# Substitutions in a nanobody against an EthD domain protein

An arginine sits in the middle of the chosen site on this bacterial EthD domain-containing protein, on a helical surface otherwise rich in acidic side chains. Beside the helices runs a strand offering hydrophobic groups and exposed backbone. The binder was a 120-residue nanobody (VHH), numbered sequentially along its chain rather than by an antibody scheme.

Target sequence: MLYGEPERPEEFDHYYDQTHVPLASKMRGLSRWTITKFEPAPDGTPPPYYYAAELYAETREALEEVLASDEGRAANADVEEFATGGAVYCFGPEVDVPVEGSSR

Starting nanobody: DVQLVESGGGLVQPGGSLRLSCAASGDVSSIFDAGWYRQAPGKQRELVASITSYGKGNYADSVKGRFTISRDNAKNTVYLQMNSLRPEDTAVYYCNALVSTGGPEIYNYWGQGTLVTVSS

The predicted pose of the binder on its target:
Amino acid sequence: MLYGEPERPEEFDHYYDQTHVPLASKMRGLSRWTITKFEPAPDGTPPPYYYAAELYAETREALEEVLASDEGRAANADVEEFATGGAVYCFGPEVDVPVEGSSR
Amino acid sequence: DVQLVESGGGLVQPGGSLRLSCAASGDVSSIFDAGWYRQAPGKQRELVASITSYGKGNYADSVKGRFTISRDNAKNTVYLQMNSLRPEDTAVYYCNALVSTGGPEIYNYWGQGTLVTVSS
């Protein structure tokens, strides 16, 4: 999930942390969930996206079933309460790329 | 532009049936997970049914055995067959879907709602 710049960033942050995260944490079947708040460019330009939420499951089908569950649909419906800058989904397989110092 | 357009609402007697349709129109490539919600006057919006891109349905306890969610991917349309309707099913019914417009981005859309009235 990628969130656009909200109209009121402080209200977004507060709602996300206090309301959305507890609600979305009820989802079952995720193997990992991460959140990133993007920083402005050095010139102060807002990033193209404000927040990213990365949700992981073992298969595309498993991820879709999490999103279609009662808990997943509730989390999706809650997005309209705070995402005034919009939200977008992208799906894809994660591929690990070896890096120097981790080639075991 | 993408729009979700609900249709099939109306007035029906208790025990009757209605079939709701949610058609995705505009620049639509495909529909992923979708759902039907309803909101009665003075109440919060509640999930009625949801469906995966593969056609697996999930239902609220209050509608199990009476309602069936289905989809026609070739028509980019999601259906809700409502049988054995009761006065407590009276609400505005909303379609919600994740939609691809042909790019990598998938967006969440809500329809305008269609009124279902079940009156004795």

In the starting model, the target's arginine, R73, was surrounded by binder residues Y37, L47, S50 and N96. The nanobody's CDR2 loop faced the target's acidic E61, E64, E65 and D70, while CDR3 lay along the strand at V88 and Y89.

All structures and outcomes here came from computer prediction, with nothing measured in the laboratory. Each variant was built on and compared with the template, the best design up to that point. Substitutions came in pairs, so their individual contributions can only be inferred.

## K56T and L98T

Combining K56T with L98T gave a large predicted loss. In the template, K56 of CDR2 formed a salt bridge with the target's E65, and L98 of CDR3 packed against its Y89. Threonine is too short and neutral to replace the lysine, and offers less hydrophobic surface than leucine. The variant could not be placed reliably on the target, so its own contacts were unknown.

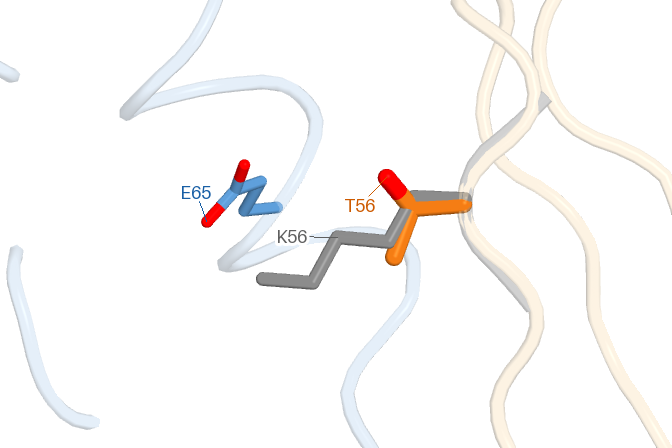
K56T laid onto the template's pose near E65, with the old side chain gray, the new one orange and target residues blue. Only one of the repeated predictions is pictured each time, with dashes for its possible hydrogen bonds; some don't hold up in repeat predictions, and the text doesn't count them.

## S53Y and Y54H

The CDR2 pair S53Y and Y54H was predicted to be severely damaging, and yielded no dependable pose. S53 had hydrogen-bonded to the target's E64 through both backbone and side chain, while Y54 rested on E61 and E64. A bulky ring at 53 may have crowded that close approach, and histidine offered a smaller packing surface at 54.

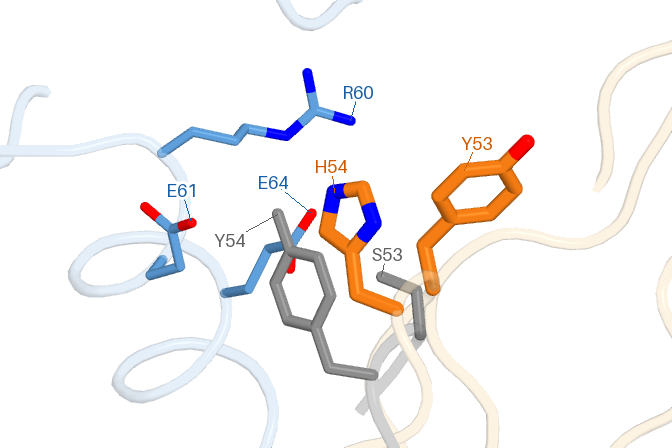
S53Y and Y54H beside target residues R60, E61 and E64.

## Y54R and Y107E

With Y54R and Y107E, predicted affinity fell sharply and the binding mode became uncertain. Arginine looks a natural partner for the target's glutamates, but it removed the ring that lay against them. In CDR3, Y107 had packed on the target's V88, a hydrophobic contact poorly suited to charged glutamate.

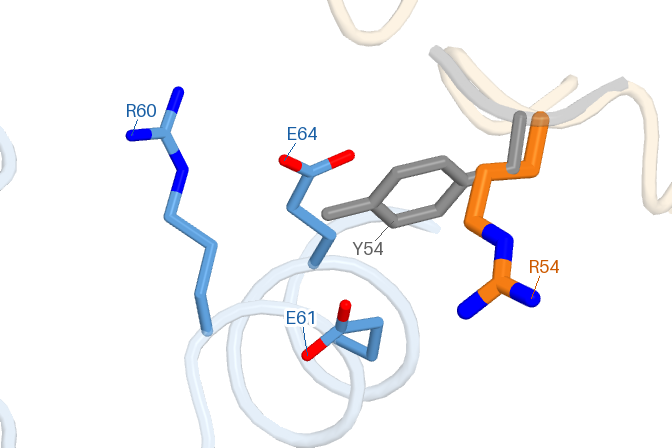
Y54R with target residues R60, E61 and E64.

## S53V and I106L

S53V with I106L produced a large predicted loss, with no trustworthy complex to inspect. Valine lacks the hydroxyl that S53 offered the target's E64. In CDR3, I106 had made a backbone-to-backbone hydrogen bond with the target's Y89 and packed against Y89 and F91. Leucine could in principle do the same, making the serine the likelier suspect.

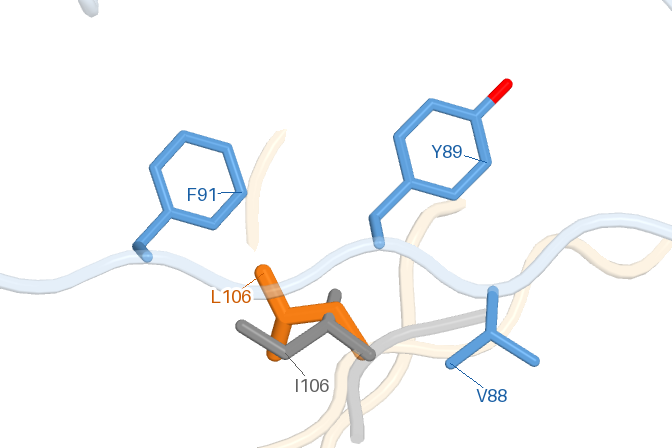
I106L next to target residues V88, Y89 and F91.

## F32N and I106Y

F32N together with I106Y was predicted to be advantageous, and this variant became the template. In CDR1, F32 had packed on the target's R60, whereas N32 lay against F91. Y106 kept the backbone bond to Y89 and the packing on Y89 and F91, plausibly a good setting for another aromatic ring. Elsewhere, the binder's N58 gained a hydrogen bond to the backbone of A68, and its W110 gained one to E80.

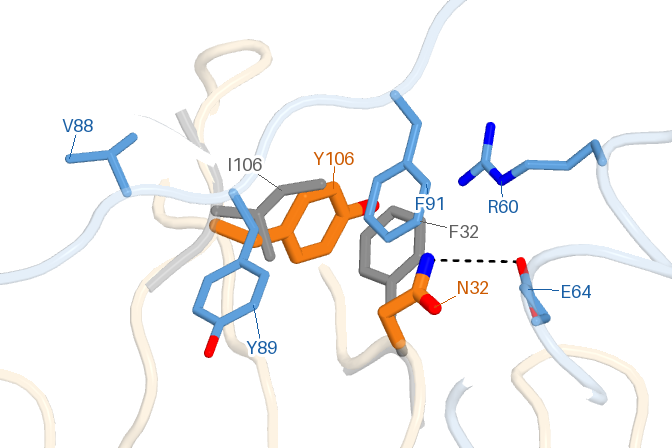
F32N and I106Y with target residues R60, E64, V88, Y89 and F91.

## T52R and S53N

Predicted affinity dropped steeply with T52R and S53N, and no convincing pose emerged. T52 had nestled against the target's E64 and E65, next to the bonds between S53 and E64. Arginine complements that charge and asparagine can form hydrogen bonds, but both are larger, and CDR2 may have lacked room for them.

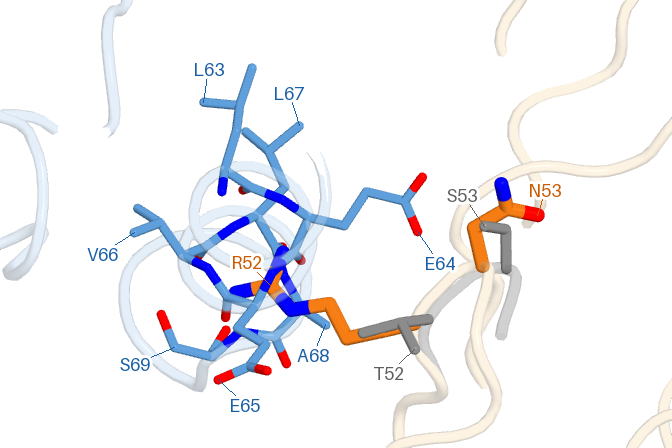
T52R and S53N laid onto the template's pose, beside target residues L63 through S69.

## A34G and Y54R

A34G paired with Y54R gave a predicted loss. Position 34, in CDR1, only grazed the target's R73 before and after. R54 formed a salt bridge with E61, but gave up the tyrosine's packing on E64 and its hydrogen bonds to E65 and the E61 backbone. The binder's S53 also lost its backbone bond to E64, and D33 lost contacts with E64 and A68. The new salt bridge apparently did not repay these losses.

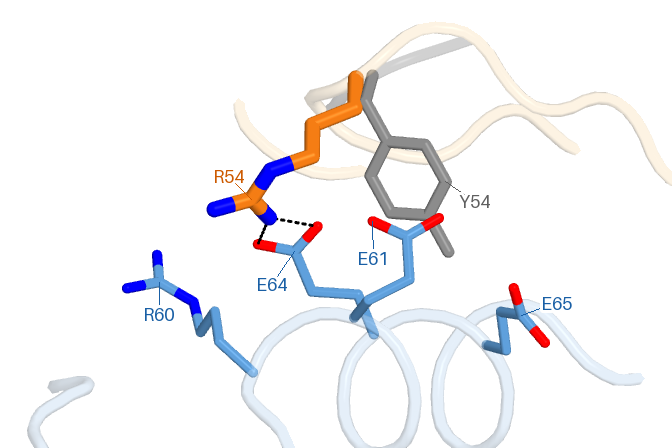
Y54R among target residues R60, E61, E64 and E65.

## N96Y and Y107M

The CDR3 substitutions N96Y and Y107M were predicted to be damaging. N96 had hydrogen-bonded to the target's R73 and N76. Y96 packed against R73 and still bonded to it, but lost the link to N76 and the backbone bond to R73. In the framework, Y37 lost a hydrogen bond to R73, and R45 its salt bridge with the target's E80. Since M107 still packed on V88, the disturbed polar network seems the likelier cause.

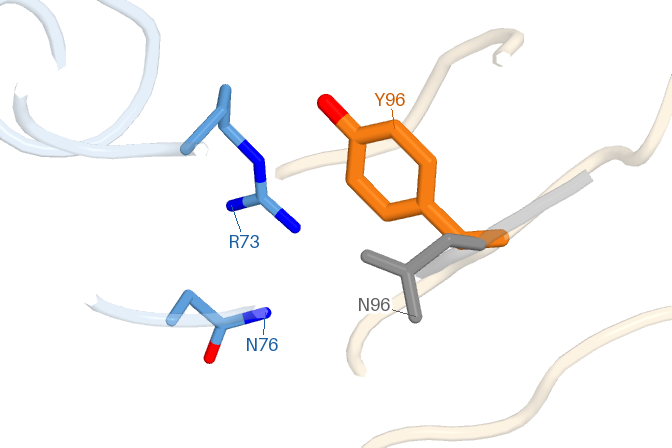
N96Y facing target residues R73 and N76.

## D33E and N58R

Predicted affinity fell with D33E and N58R. D33, in CDR1, had sat close to the like-charged E64 of the target and bonded to the A68 backbone; E33 packed on L67 instead. In CDR2, N58 had hydrogen-bonded to D70 and the A68 backbone, whereas R58 merely rested on A68 and S69, forming no salt bridge with D70. The binder's R45 and N96 also lost their links to E80 and N76, respectively. The longer side chains seem to have fitted this polar surface less well.

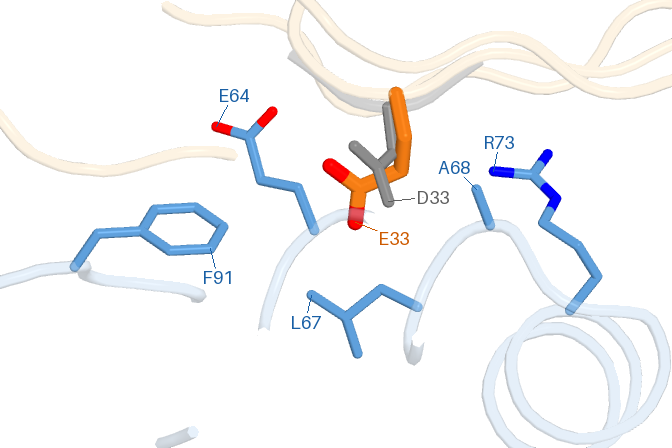
D33E with target residues E64, L67, A68, R73 and F91.

## K56L and Y107N

A large predicted loss followed K56L and Y107N, leaving the pose unresolved. Leucine could not replace the lysine's salt bridge with the target's E65, and asparagine put a small polar group where tyrosine had covered the hydrophobic V88. Either mismatch could have contributed.

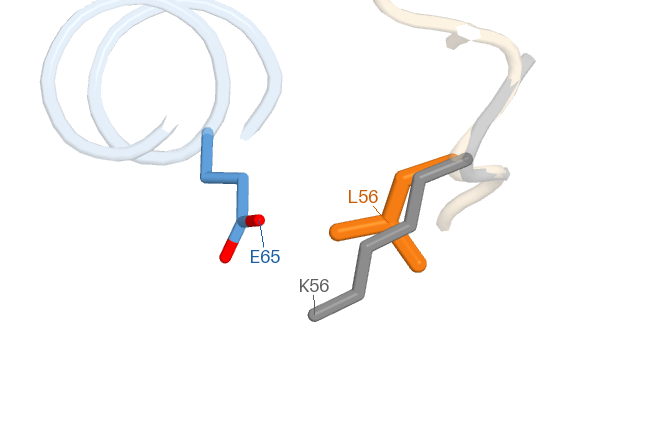
K56L laid onto the template's pose near the target's E65.

## K56H and Y107T

K56H with Y107T was predicted to be damaging. H56 still packed on the target's E65, but a hydrogen bond replaced the salt bridge, and T107 only brushed A87 and V88. The binder's N58 also lost its bonds to A68 and D70. Keeping a polar link to E65 may explain why this decline was smaller than with leucine or threonine at 56.

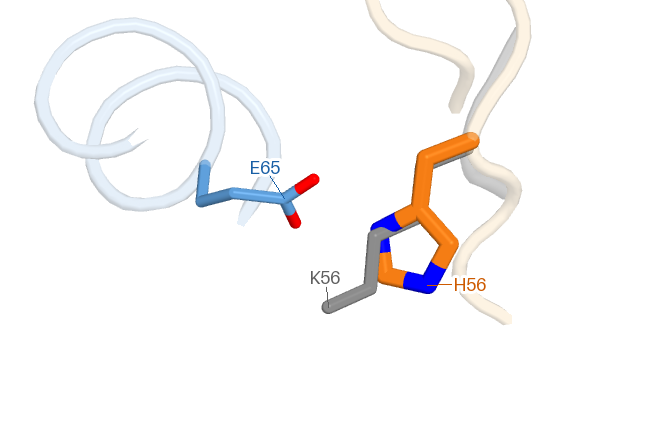
K56H beside the target's E65.

## T52R and Y106W

Pairing T52R with Y106W lowered predicted affinity greatly and gave no credible pose. Arginine again replaced the compact threonine against the target's E64 and E65, while tryptophan enlarged the ring lying on Y89 and F91. Because T52R had already appeared in a large loss, this said little about tryptophan itself.

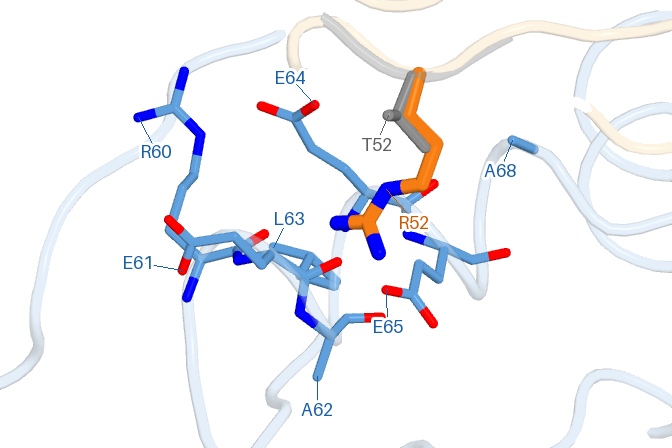
T52R laid onto the template's pose, with target residues R60 through E65 and A68.

## D33Y and S50D

D33Y and S50D were predicted to be highly damaging, with no reliable placement on the target. Tyrosine removed the negative charge near the target's E64 but added considerable bulk. S50, in CDR2, had donated a hydrogen bond to the A68 backbone and packed against A68 and R73. Aspartate might attract R73, but it normally cannot donate that bond and is costly to bury.

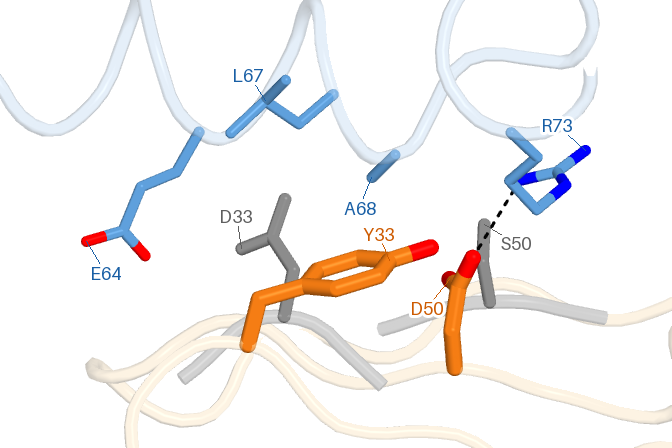
D33Y and S50D with target residues E64, L67, A68 and R73.

## N32D and N108D

The substitutions N32D and N108D brought a large predicted loss and an uncertain pose. N32 had touched the target's F91, and N108 of CDR3 had hydrogen-bonded to N76. Aspartate preserves the shape of asparagine but trades a donor for a negative charge, probably unwelcome on an already acidic surface.

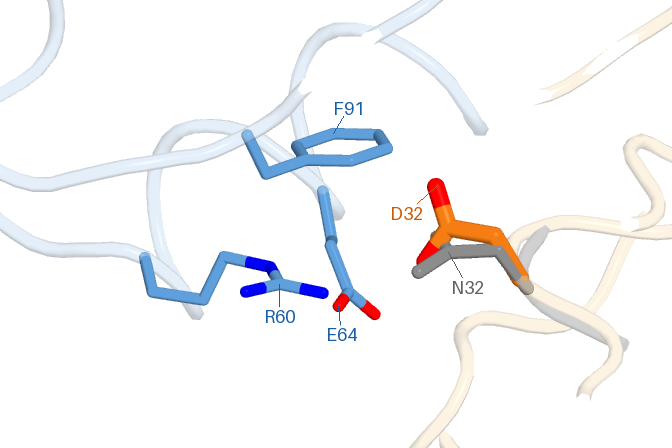
N32D laid onto the template's pose near target residues R60, E64 and F91.

## Y54F and K56G

Predicted affinity fell a long way with Y54F and K56G, and the complex could not be modelled with confidence. Both Y54 and K56 had made polar contacts with the target's E65. Phenylalanine kept the ring without its hydroxyl, and glycine removed the lysine side chain altogether, so the pair probably left E65 without its partners.

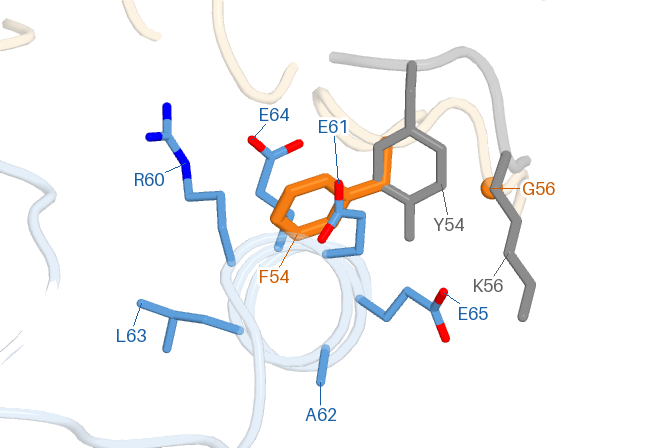
Y54F and K56G laid onto the template's pose, beside target residues R60 through E65.

## D33G and Y107I

D33G with Y107I gave a predicted gain, and both were carried into the new template. G33 barely reached the target's R73 and gave up the aspartate's contacts with E64 and A68, while the binder's N96 lost its backbone bond to R73. Removing the like charge beside E64 without adding bulk may have outweighed those losses. I107 preserved the packing on V88, a natural partner for a branched hydrocarbon side chain.

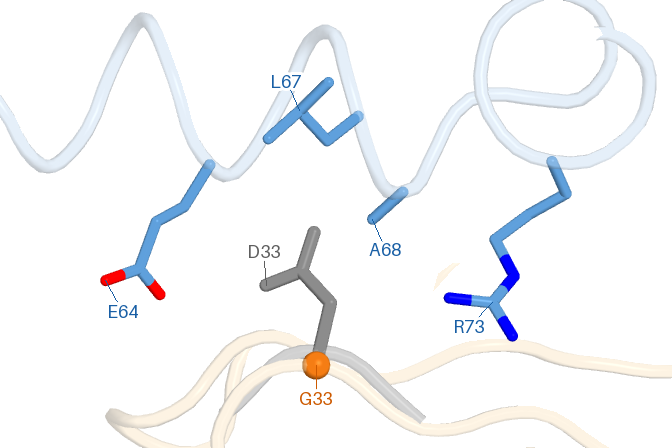
D33G with target residues E64, L67, A68 and R73.

## Y54R and E105R

Y54R combined with E105R was predicted to be severely damaging, and no pose could be trusted. Arginine again displaced the tyrosine spanning the target's E61, E64 and E65. In CDR3, E105 had packed on V88 and C90 without a salt bridge, so the old contacts do not show what reversing its charge did.

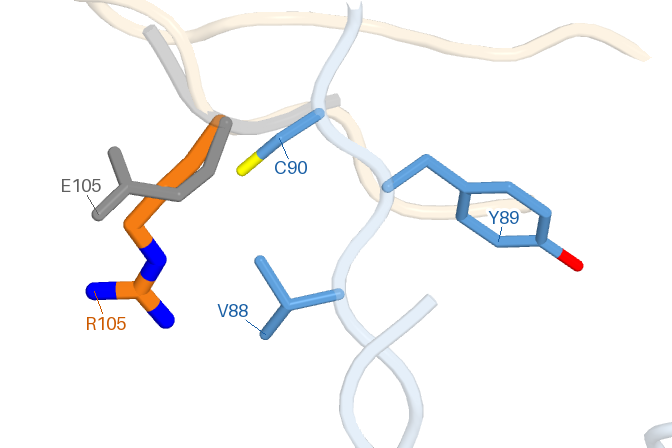
E105R beside target residues V88, Y89 and C90.

## The final design and what the target wants

The best design carried F32N, D33G, I106Y and Y107I. Its predicted gain over the starting nanobody was large, and its modelled interface was moderately confident.

Final nanobody: DVQLVESGGGLVQPGGSLRLSCAASGDVSSINGAGWYRQAPGKQRELVASITSYGKGNYADSVKGRFTISRDNAKNTVYLQMNSLRPEDTAVYYCNALVSTGGPEYINYWGQGTLVTVSS

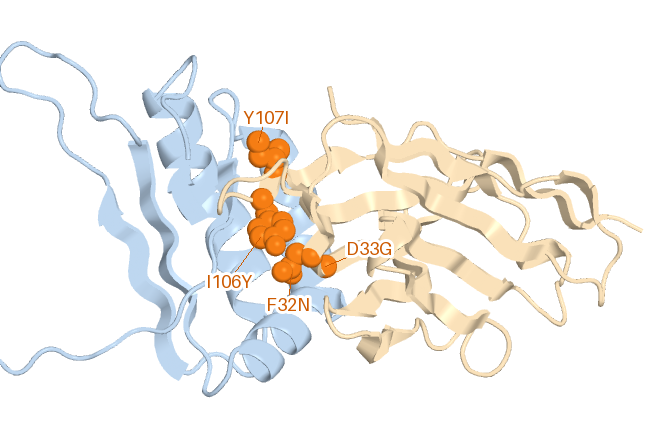
The final complex, with the target pale blue, the binder pale orange and the side chains that differ from the start as orange spheres.

Against the target's acidic helix, the predictions favor keeping CDR2 intact: small hydroxyl-bearing residues at 50, 52 and 53, tyrosine at 54, lysine at 56 to pair with E65, and asparagine at 58 for A68 and D70. Every variant that altered this loop was a predicted loss, including those offering arginine to the acidic surface. Around the target's R73 and N76, they favor retaining the binder's polar network of Y37, N96 and N108.

Along the target's strand, the predictions favor hydrophobic packing from L98, Y106 and I107, with the backbone of 106 bonded to Y89. In CDR1, they favor small neutral residues at 32 and 33. The changes to avoid appear to be extra bulk at 52, 53 or 96, added negative charge, and small polar or charged residues facing V88. Each preference rests on paired substitutions and remains a prediction to be tested.